The binder covers a largely nonpolar surface on a chemotaxis signal transduction protein from Pararhodospirillum, formed by strands, adjoining loops and a helix near the C-terminus. The binder is a 68-residue miniprotein that meets this surface with two helices and the loop between them. All structures here are computed, and every effect comes from comparing modelled interfaces, with nothing measured.

Target sequence: MPRTNTMTPCADAPPTLEAILARRQGGPATPVIDVNEPTLKMVVFGLERDLFALPGEQVREILPGTPAFFLPGCPSGVEGVLTVRGDVEPVVCLRTVLRYPPPPAGLGSRLLLAQAAGLRAGLRVDRVTDVMDLPASALHPPPATTNESLRPWVRGVFLADAKPVTVLDAEGVFQCLQPTET

Starting binder: PPGLSPAERRRVMRRRLERIVRSFLRTVEMFGPGLSEQEMIDVLKGLVPPEEHPMLIEVFRPIYAALQ

The two are predicted to dock like this:
């Protein structure tokens, strides 16, 4: 059931056509009248000048950008490991995975402890700019101009303050890093 | 922690080290670095204080063997 909200149209006026239609929406997949549009939680972060997001359900924590303990033999993009509350977690440099140049010396960072498809890793990003609820209607399919190498990882795009934010899927990031042949 | 017997403190430390070892081995499996057993031990030693190294090795070997 959708949560009832105290938001009500003007009580002394007849209901508007939009209000009547909203009450009569009734797909079986959404069996309830919902005066509030469903929202998607997003963790918005930056790489260089570009904005990205991960779905909030894929982000367990936002951590300080602690240096990783080097782990030799890892694929490109895997920096090493660190301990988060008693668990050893891999650390992945998203700049490397998404083919950005290395950060300038002294640039700060943050880690997004991401989880998807039974895999978990800290994703190093330049900055975290927002944690927000996005109306589902504001998320658009990736534009046709999306780089084909990125397209499998992109869930969609939305605008925040007139800037595009590319929504990634952590599962795609993890699959890119896993060994494919044994 | 205060109030624990020596045997209880050893059990708490063992469980913590088992968790570190298992999560480390999961990480190595996820990305597949070609580390030897000794290289894995060396990295794990960097993650814990030296006084815990004997128990770390004691914990590591059977867990690693069971995954082979």
């Amino acid at each position: 059931m959708p949560r009832t909200n105290t938001m009500t149209p003007c009580a002394d006026a007849p209901p508007t056509l939009e209000a009547i239609l909203a009450r009569r929406q009734g797909g079986p997949a959404t069996p309830v009248i919902d005066v509030n549009e469903p929202t998607l939680k997003m963790v918005v972060f930056g790489l260089e000048r570009d904005l990205f997001a991960l779905p909030g359900e894929q982000v367990r924590e936002i951590l300080p950008g602690t240096p990783a303990f080097f782990l030799p033999g890892c694929p490109s993009g895997v920096e090493g490991v660190l301990t988060v509350r008693g668990d050893v977690e891999p650390v992945v440099c998203l700049r490397t995975v998404l083919r950005y140049p290395p950060p300038p010396a002294g640039l700060g960072s943050r880690l997004l402890l991401a989880q998807a498809a039974g895999l978990r890793a800290g994703l190093r990003v330049d900055r975290v700019t927002d944690v927000m609820d996005l109306p589902a209607s504001a998320l658009h399919p990736p534009p046709a101009t999306t780089n084909e190498s990125l397209r499998p990882w992109v869930r969609g795009v939305f605008l925040a303050d007139a800037k595009p934010v590319t929504v990634l899927d952590a599962e795609g990031v993890f699959q890119c890093l896993q060994p494919t042949e044994t | 922690p205060p109030g624990l017997s020596p045997a209880e403190r050893r059990r708490v430390m063992r469980r913590r080290l088992e968790r570190i070892v298992r999560s480390f081995l999961r990480t190595v499996e996820m990305f597949g670095p070609g580390l030897s057993e000794q290289e894995m031990i060396d990295v794990l030693k960097g993650l814990v204080p030296p006084e815990e190294h004997p128990m770390l090795i004691e914990v590591f070997r059977p867990i690693y063997a069971a995954l082979q």

In the starting model, the binder's first helix runs from target Gly86 and Asp87, past Val88 and Pro90, to Phe174 and Leu177. Its loop and second helix cover the target stretch from Phe69 to Cys74, along with Val81. Each variant is built on and compared with the incumbent, the best design so far.

## Variant 1

The predicted effect of Met30Tyr on binding is about neutral. This first-helix methionine lies against target Leu119 and Phe174. Tyrosine keeps Leu119, reaches Gln178, and hydrogen bonds to both that residue and the Phe174 backbone. The new bonds bring no clear gain, and the starting design remains the incumbent.

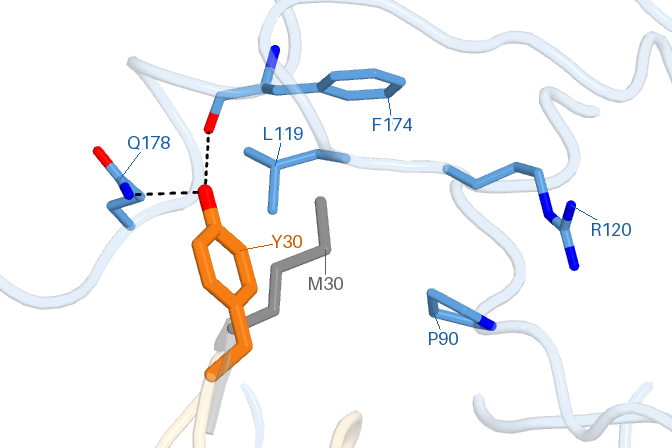
Met30Tyr near target Leu119, Phe174 and Gln178, with the old side chain gray, the new one orange and target residues blue. Throughout, dashed lines are the polar contacts of just the one model drawn; a bond that most other predictions lack is treated as absent in the text.

## Variant 2

Arg26Glu appears to leave the modelled affinity much the same. In the first helix, Arg26 sits near the like charge of target Arg120. Glutamate removes that pairing but finds no lasting partner, which suggests that the repulsion costs little. Arg26 stays.

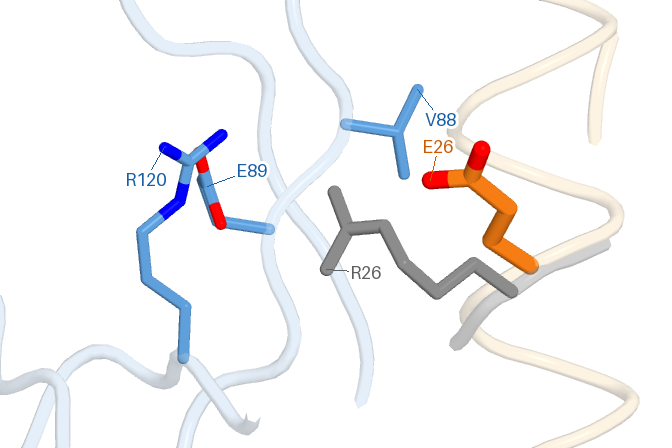
Arg26Glu beside target Val88, Glu89 and Arg120.

## Variant 3

With Arg19Leu, Phe24Leu and Leu47Trp together, predicted affinity comes out far behind the incumbent's. Arg19 forms a salt bridge with target Asp87, Phe24 lies on Leu71 and Val88, and Leu47 rests on Phe69, Val81 and Val88. The variant cannot be placed reliably on the target, so its contacts are unknown and no single change can be blamed. None is kept.

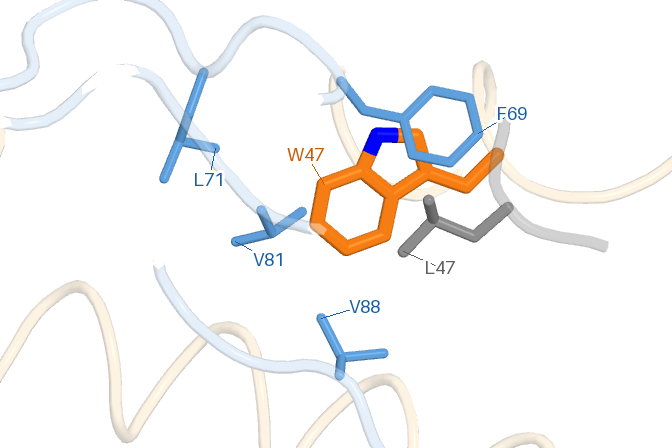
Leu47Trp among target Phe69, Leu71, Val81 and Val88.

## Variant 4

The computed effect of Leu47Tyr on binding is strongly unfavorable. At this second-helix position, tyrosine still touches target Phe69 and Val81 but loses Val88, while binder Arg19 gains a hydrogen bond to the backbone of target Arg85. A long, flat ring with a polar tip probably fits this nonpolar site less well than leucine, which is retained.

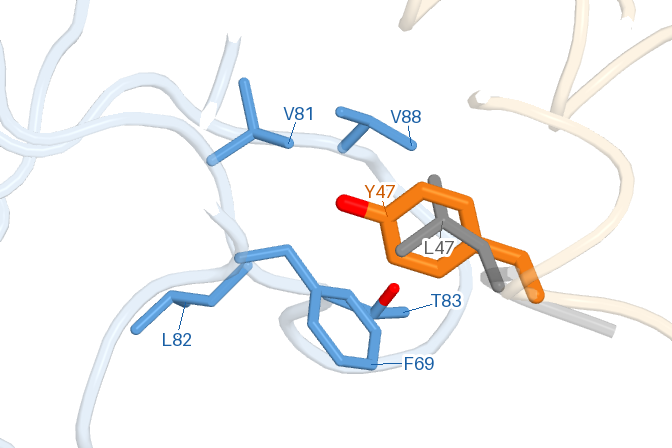
Leu47Tyr with target Phe69, Val81, Thr83 and Val88.

## Variant 5

Leu47Ala appears to bind far more weakly than the incumbent in the prediction. Alanine only grazes target Phe69 and Thr83, giving up Val81 and Val88. Since both a larger and a smaller residue fare badly, the site seems to need leucine's particular size and shape. Leu47 stays.

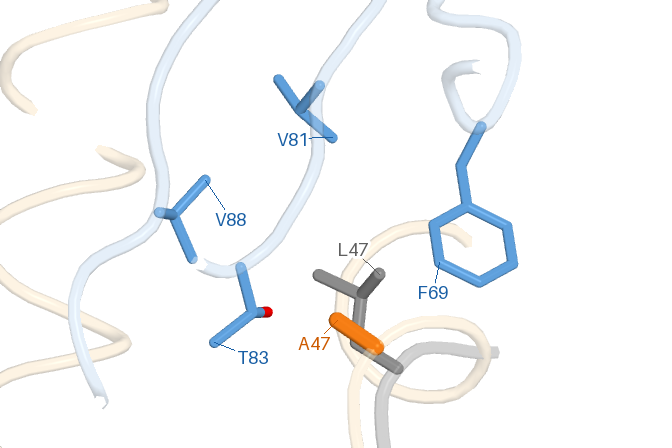
Leu47Ala with target Phe69, Val81, Thr83 and Val88.

## Variant 6

The modelled affinity of Met30Val comes out about even with the incumbent's. Valine keeps target Leu119 but not Phe174. Elsewhere in the binder, Phe31 loses target Pro75 and Val78, while Ile20 gains Val88. Position 30 appears to tolerate quite different side chains, and the incumbent is unchanged.

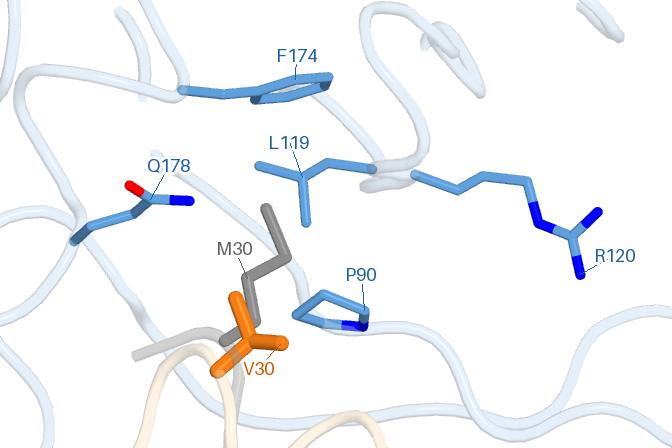
Met30Val near target Leu119, Phe174 and Gln178.

## Variant 7

Ser36Pro has essentially no predicted effect on binding. Neither residue at this loop position makes a persistent contact with the target, so stiffening the backbone here may matter little. Binder Ile20 again meets target Val88 without evident benefit. The change is not adopted.

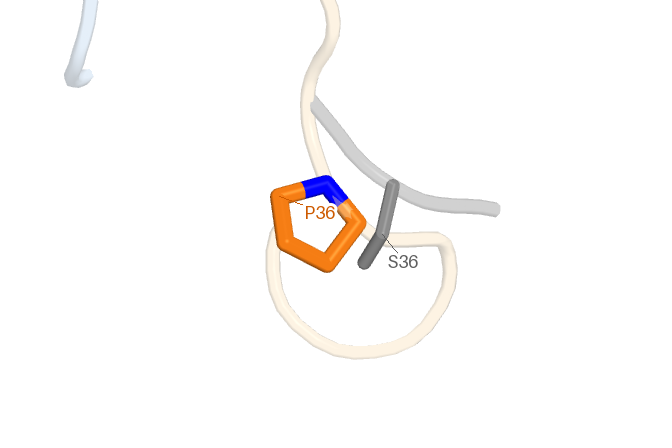
Ser36Pro, with no target residue near enough to be drawn.

## Variant 8

Combining Ser23Trp, Met30Trp and Val43Tyr appears to lower the computed affinity greatly. In the incumbent, first-helix Ser23 lies against target Asp87 and Val88 and hydrogen bonds to the Val88 backbone, Met30 touches Leu119 and Phe174, and second-helix Val43 meets Leu71. Bulky aromatics at all these positions may crowd the interface, but no dependable binding mode emerges to show where. All are discarded.

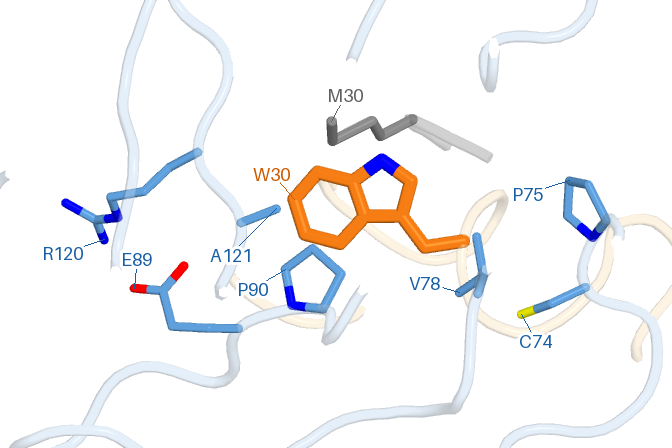
Met30Trp, with the variant laid onto the earlier design's pose, near target Pro75, Val78, Pro90 and Arg120.

## Variant 9

The variant carrying Arg19Gln, Phe31Glu and Leu35Phe falls far behind in predicted affinity. It removes the charge that pairs with target Asp87, puts a carboxylate where Phe31 lies among Pro75, Val78, Pro90 and Leu177, and enlarges the loop residue touching Leu71 and Pro72. Burying a charge in a nonpolar patch is usually costly, but the variant's placement is uncertain and the changes cannot be separated. The incumbent stands.

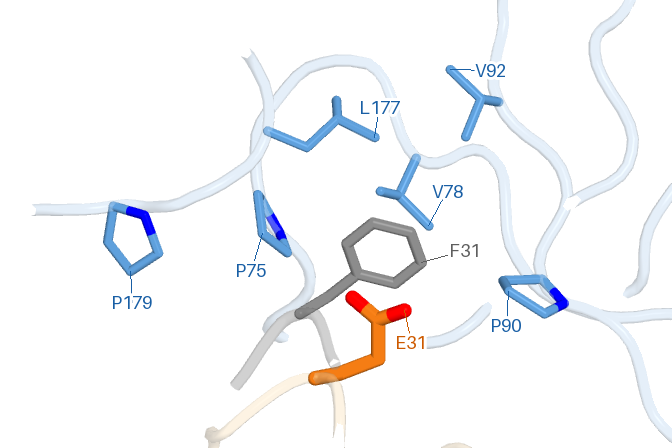
Phe31Glu among target Pro75, Val78, Pro90 and Leu177.

## Variant 10

The modelled effect of Pro33Met on binding is unfavorable. This loop proline rests on target Gly73 and Cys74. Methionine keeps Cys74 and trades Gly73 for Leu71, which binder Leu35 no longer touches. Proline may hold the loop in a shape that suits this surface, and it is kept.

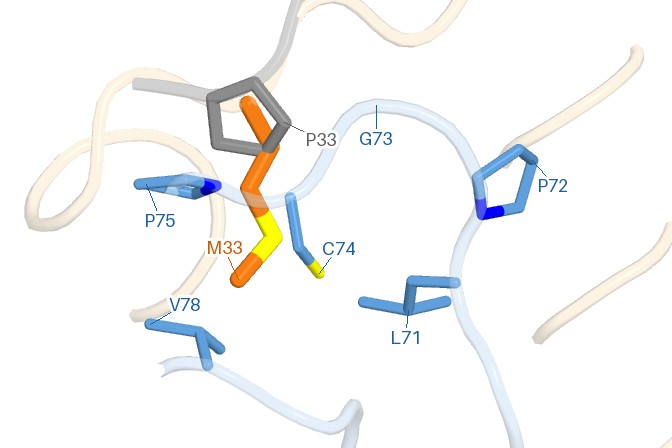
Pro33Met against target Leu71, Gly73 and Cys74.

## Variant 11

Gly46Gln appears to raise the predicted affinity above the incumbent's. Glycine in the second helix hardly reaches target Phe69, whereas glutamine lies against it. The gain plausibly comes from covering that ring, and perhaps from glutamine's greater preference for a helix. Binder Ile20 also touches target Val88, though it does so in neutral variants too. This variant becomes the incumbent.

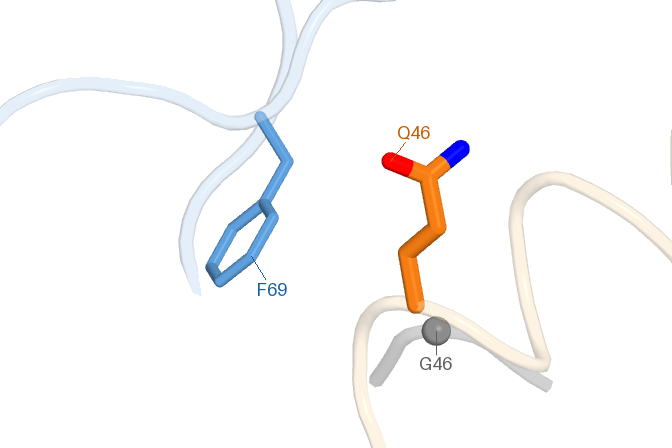
Gly46Gln beside target Phe69.

## Variant 12

With Gln46 now in place, Leu47Tyr comes out far behind in computed affinity. As before, tyrosine keeps target Phe69 and Val81 and loses Val88. Binder Arg19 shifts from target Gly86 to a hydrogen bond with the Arg85 backbone, and Ile20 also leaves Val88. The ring seems to disturb how the binder sits in either background, so Leu47 remains.

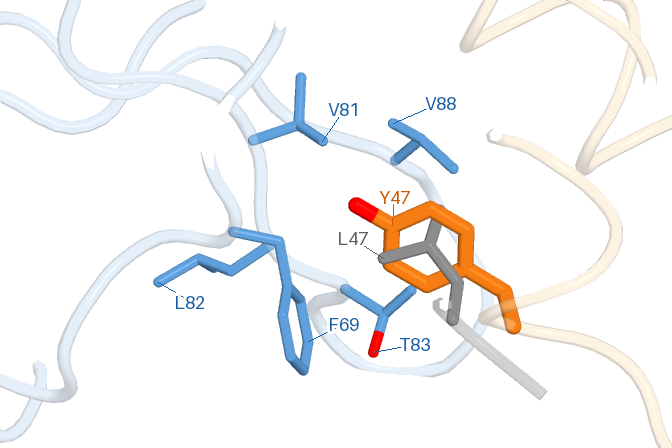
Leu47Tyr with target Phe69, Val81, Thr83 and Val88.

## Variant 13

Arg19Met has an unfavorable predicted effect on binding. At this first-helix position, methionine preserves the contact with target Gly86 but cannot form the salt bridge with Asp87. Losing that bridge is a likely cost, and Arg19 is retained.

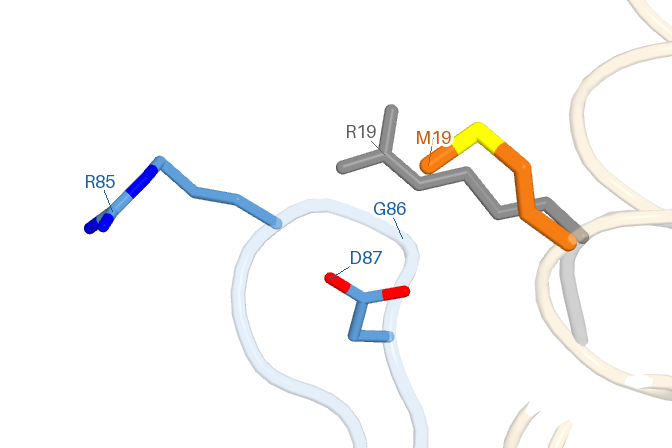
Arg19Met near target Arg85, Gly86 and Asp87.

## Variant 14

The modelled affinity of Ser23His appears far lower than the incumbent's. Histidine still touches target Asp87 and Val88, but the hydrogen bond to the Val88 backbone disappears. Binder Arg19 also loses target Gly86, while Leu47 picks up Thr83. A small hydroxyl probably lets the helix approach the strand more closely than a ring can. Ser23 stays.

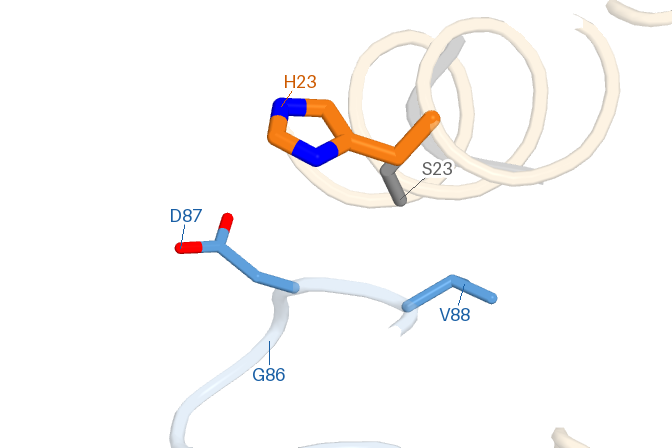
Ser23His against target Gly86, Asp87 and Val88.

## Variant 15

Together, Thr27Ile, Met30Tyr and Leu35Ile come out ahead in predicted affinity. In the incumbent, first-helix Thr27 touches only target Pro90, while isoleucine also reaches Val81, Val88 and Glu89. Tyr30 keeps Leu119 and adds packing and a hydrogen bond with Gln178. Ile35 touches Leu71 as well as Pro72. Elsewhere, binder Glu39 gains target Pro72 and Pro33 loses Gly73.

Fuller nonpolar coverage is a reasonable explanation, but no change can be credited individually, and Met30Tyr alone is about neutral in the starting design. All three pass into the new incumbent.

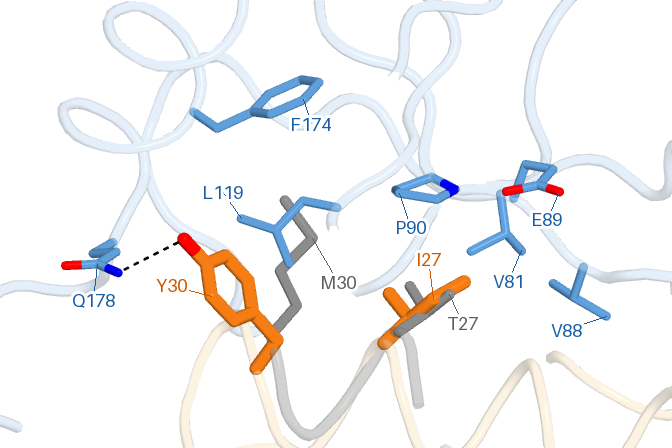
Thr27Ile and Met30Tyr with target Val81, Val88, Pro90, Leu119 and Gln178.

## Variant 16

The computed effect of Phe31Val on binding is roughly nil. This first-helix phenylalanine touches target Pro75, Val78, Pro90 and Leu177. Valine keeps Val78 and Leu177 and gains Cys74, but loses both prolines. Binder Ile35 and Glu39 also lose target Leu71 and Pro72, respectively. A smaller nonpolar residue seems sufficient here, although the contacts do not explain why these losses cost so little. Phe31 is kept.

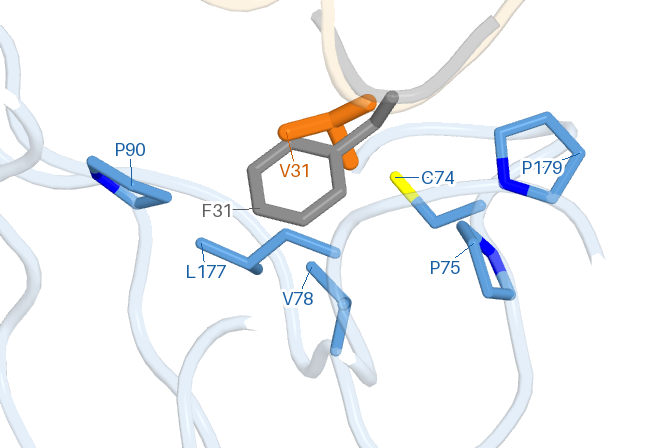
Phe31Val among target Cys74, Pro75, Val78, Pro90 and Leu177.

## Variant 17

Arg19Lys appears to lower the predicted affinity. Lysine retains both the contact with target Gly86 and the salt bridge with Asp87, so the contacts do not account for the decline. Since methionine also falls short, arginine's broad guanidinium group may engage the aspartate better than either an amine or an uncharged chain. Arg19 stays.

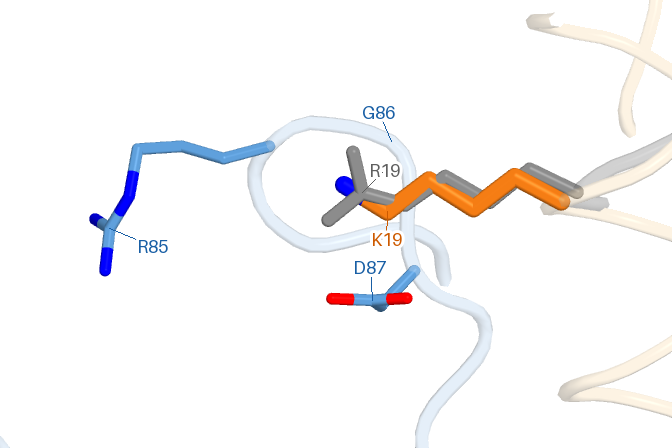
Arg19Lys near target Arg85, Gly86 and Asp87.

## Variant 18

With Ser23Met, Val43Met and Gln46Phe, the modelled affinity comes out far behind the incumbent's. Met23 keeps target Val88 but loses Asp87 and the backbone hydrogen bond. Met43 adds Phe69 to its Leu71 contact, while Phe46 only brushes Phe69. Binder Phe24 also leaves target Val88, and Tyr30 loses its hydrogen bond to Gln178. The loss at position 23 echoes Ser23His, but the other changes may contribute. None is carried forward.

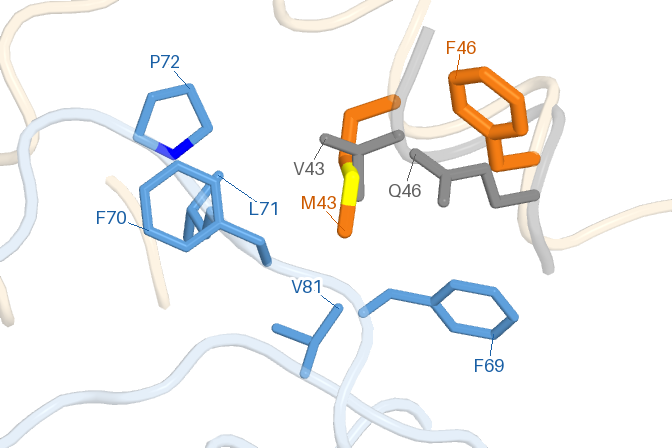
Val43Met and Gln46Phe near target Phe69, Leu71 and Pro72.

## The resulting design

The best design overall is variant 15, which carries Thr27Ile, Met30Tyr, Leu35Ile and Gly46Gln. It is predicted to bind better than the starting design, and its interface is modelled with confidence.

Final binder: PPGLSPAERRRVMRRRLERIVRSFLRIVEYFGPGISEQEMIDVLKQLVPPEEHPMLIEVFRPIYAALQ

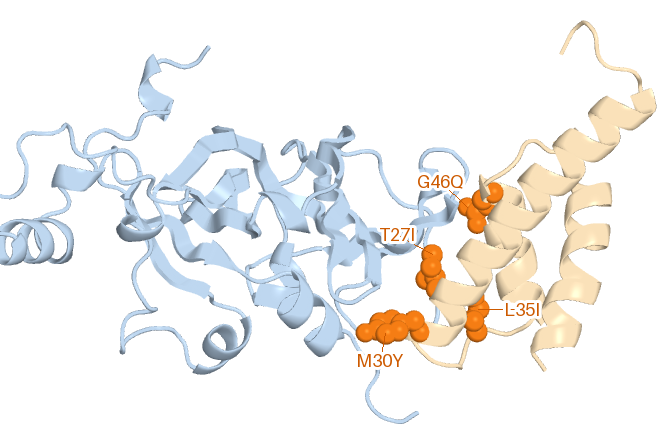
The final complex, with the target pale blue, the binder pale orange and side chains that differ from the start shown as orange spheres.

## What the target wants

The predictions favor a closely fitted nonpolar interface with specific polar contacts at one end. The clearest preferences are leucine at binder position 47, against target Phe69, Val81 and Val88; serine at 23, bonded to the Val88 backbone; and arginine at 19, paired with Asp87. Proline is preferred to methionine at 33, and glutamine to glycine at 46, beside target Phe69.

Binder Ile27, Tyr30 and Ile35 are favored as a set. Ile20, Phe24 and Val43 add nonpolar contacts, though none is tested alone. There is latitude at 26, 30 and 36, and position 31 accepts valine as well as phenylalanine.

The predictions argue against tyrosine or alanine at 47, histidine at 23, and methionine or lysine at 19. Other bulky residues at 23 and a charge at 31 also look risky, although that evidence comes only from combined changes.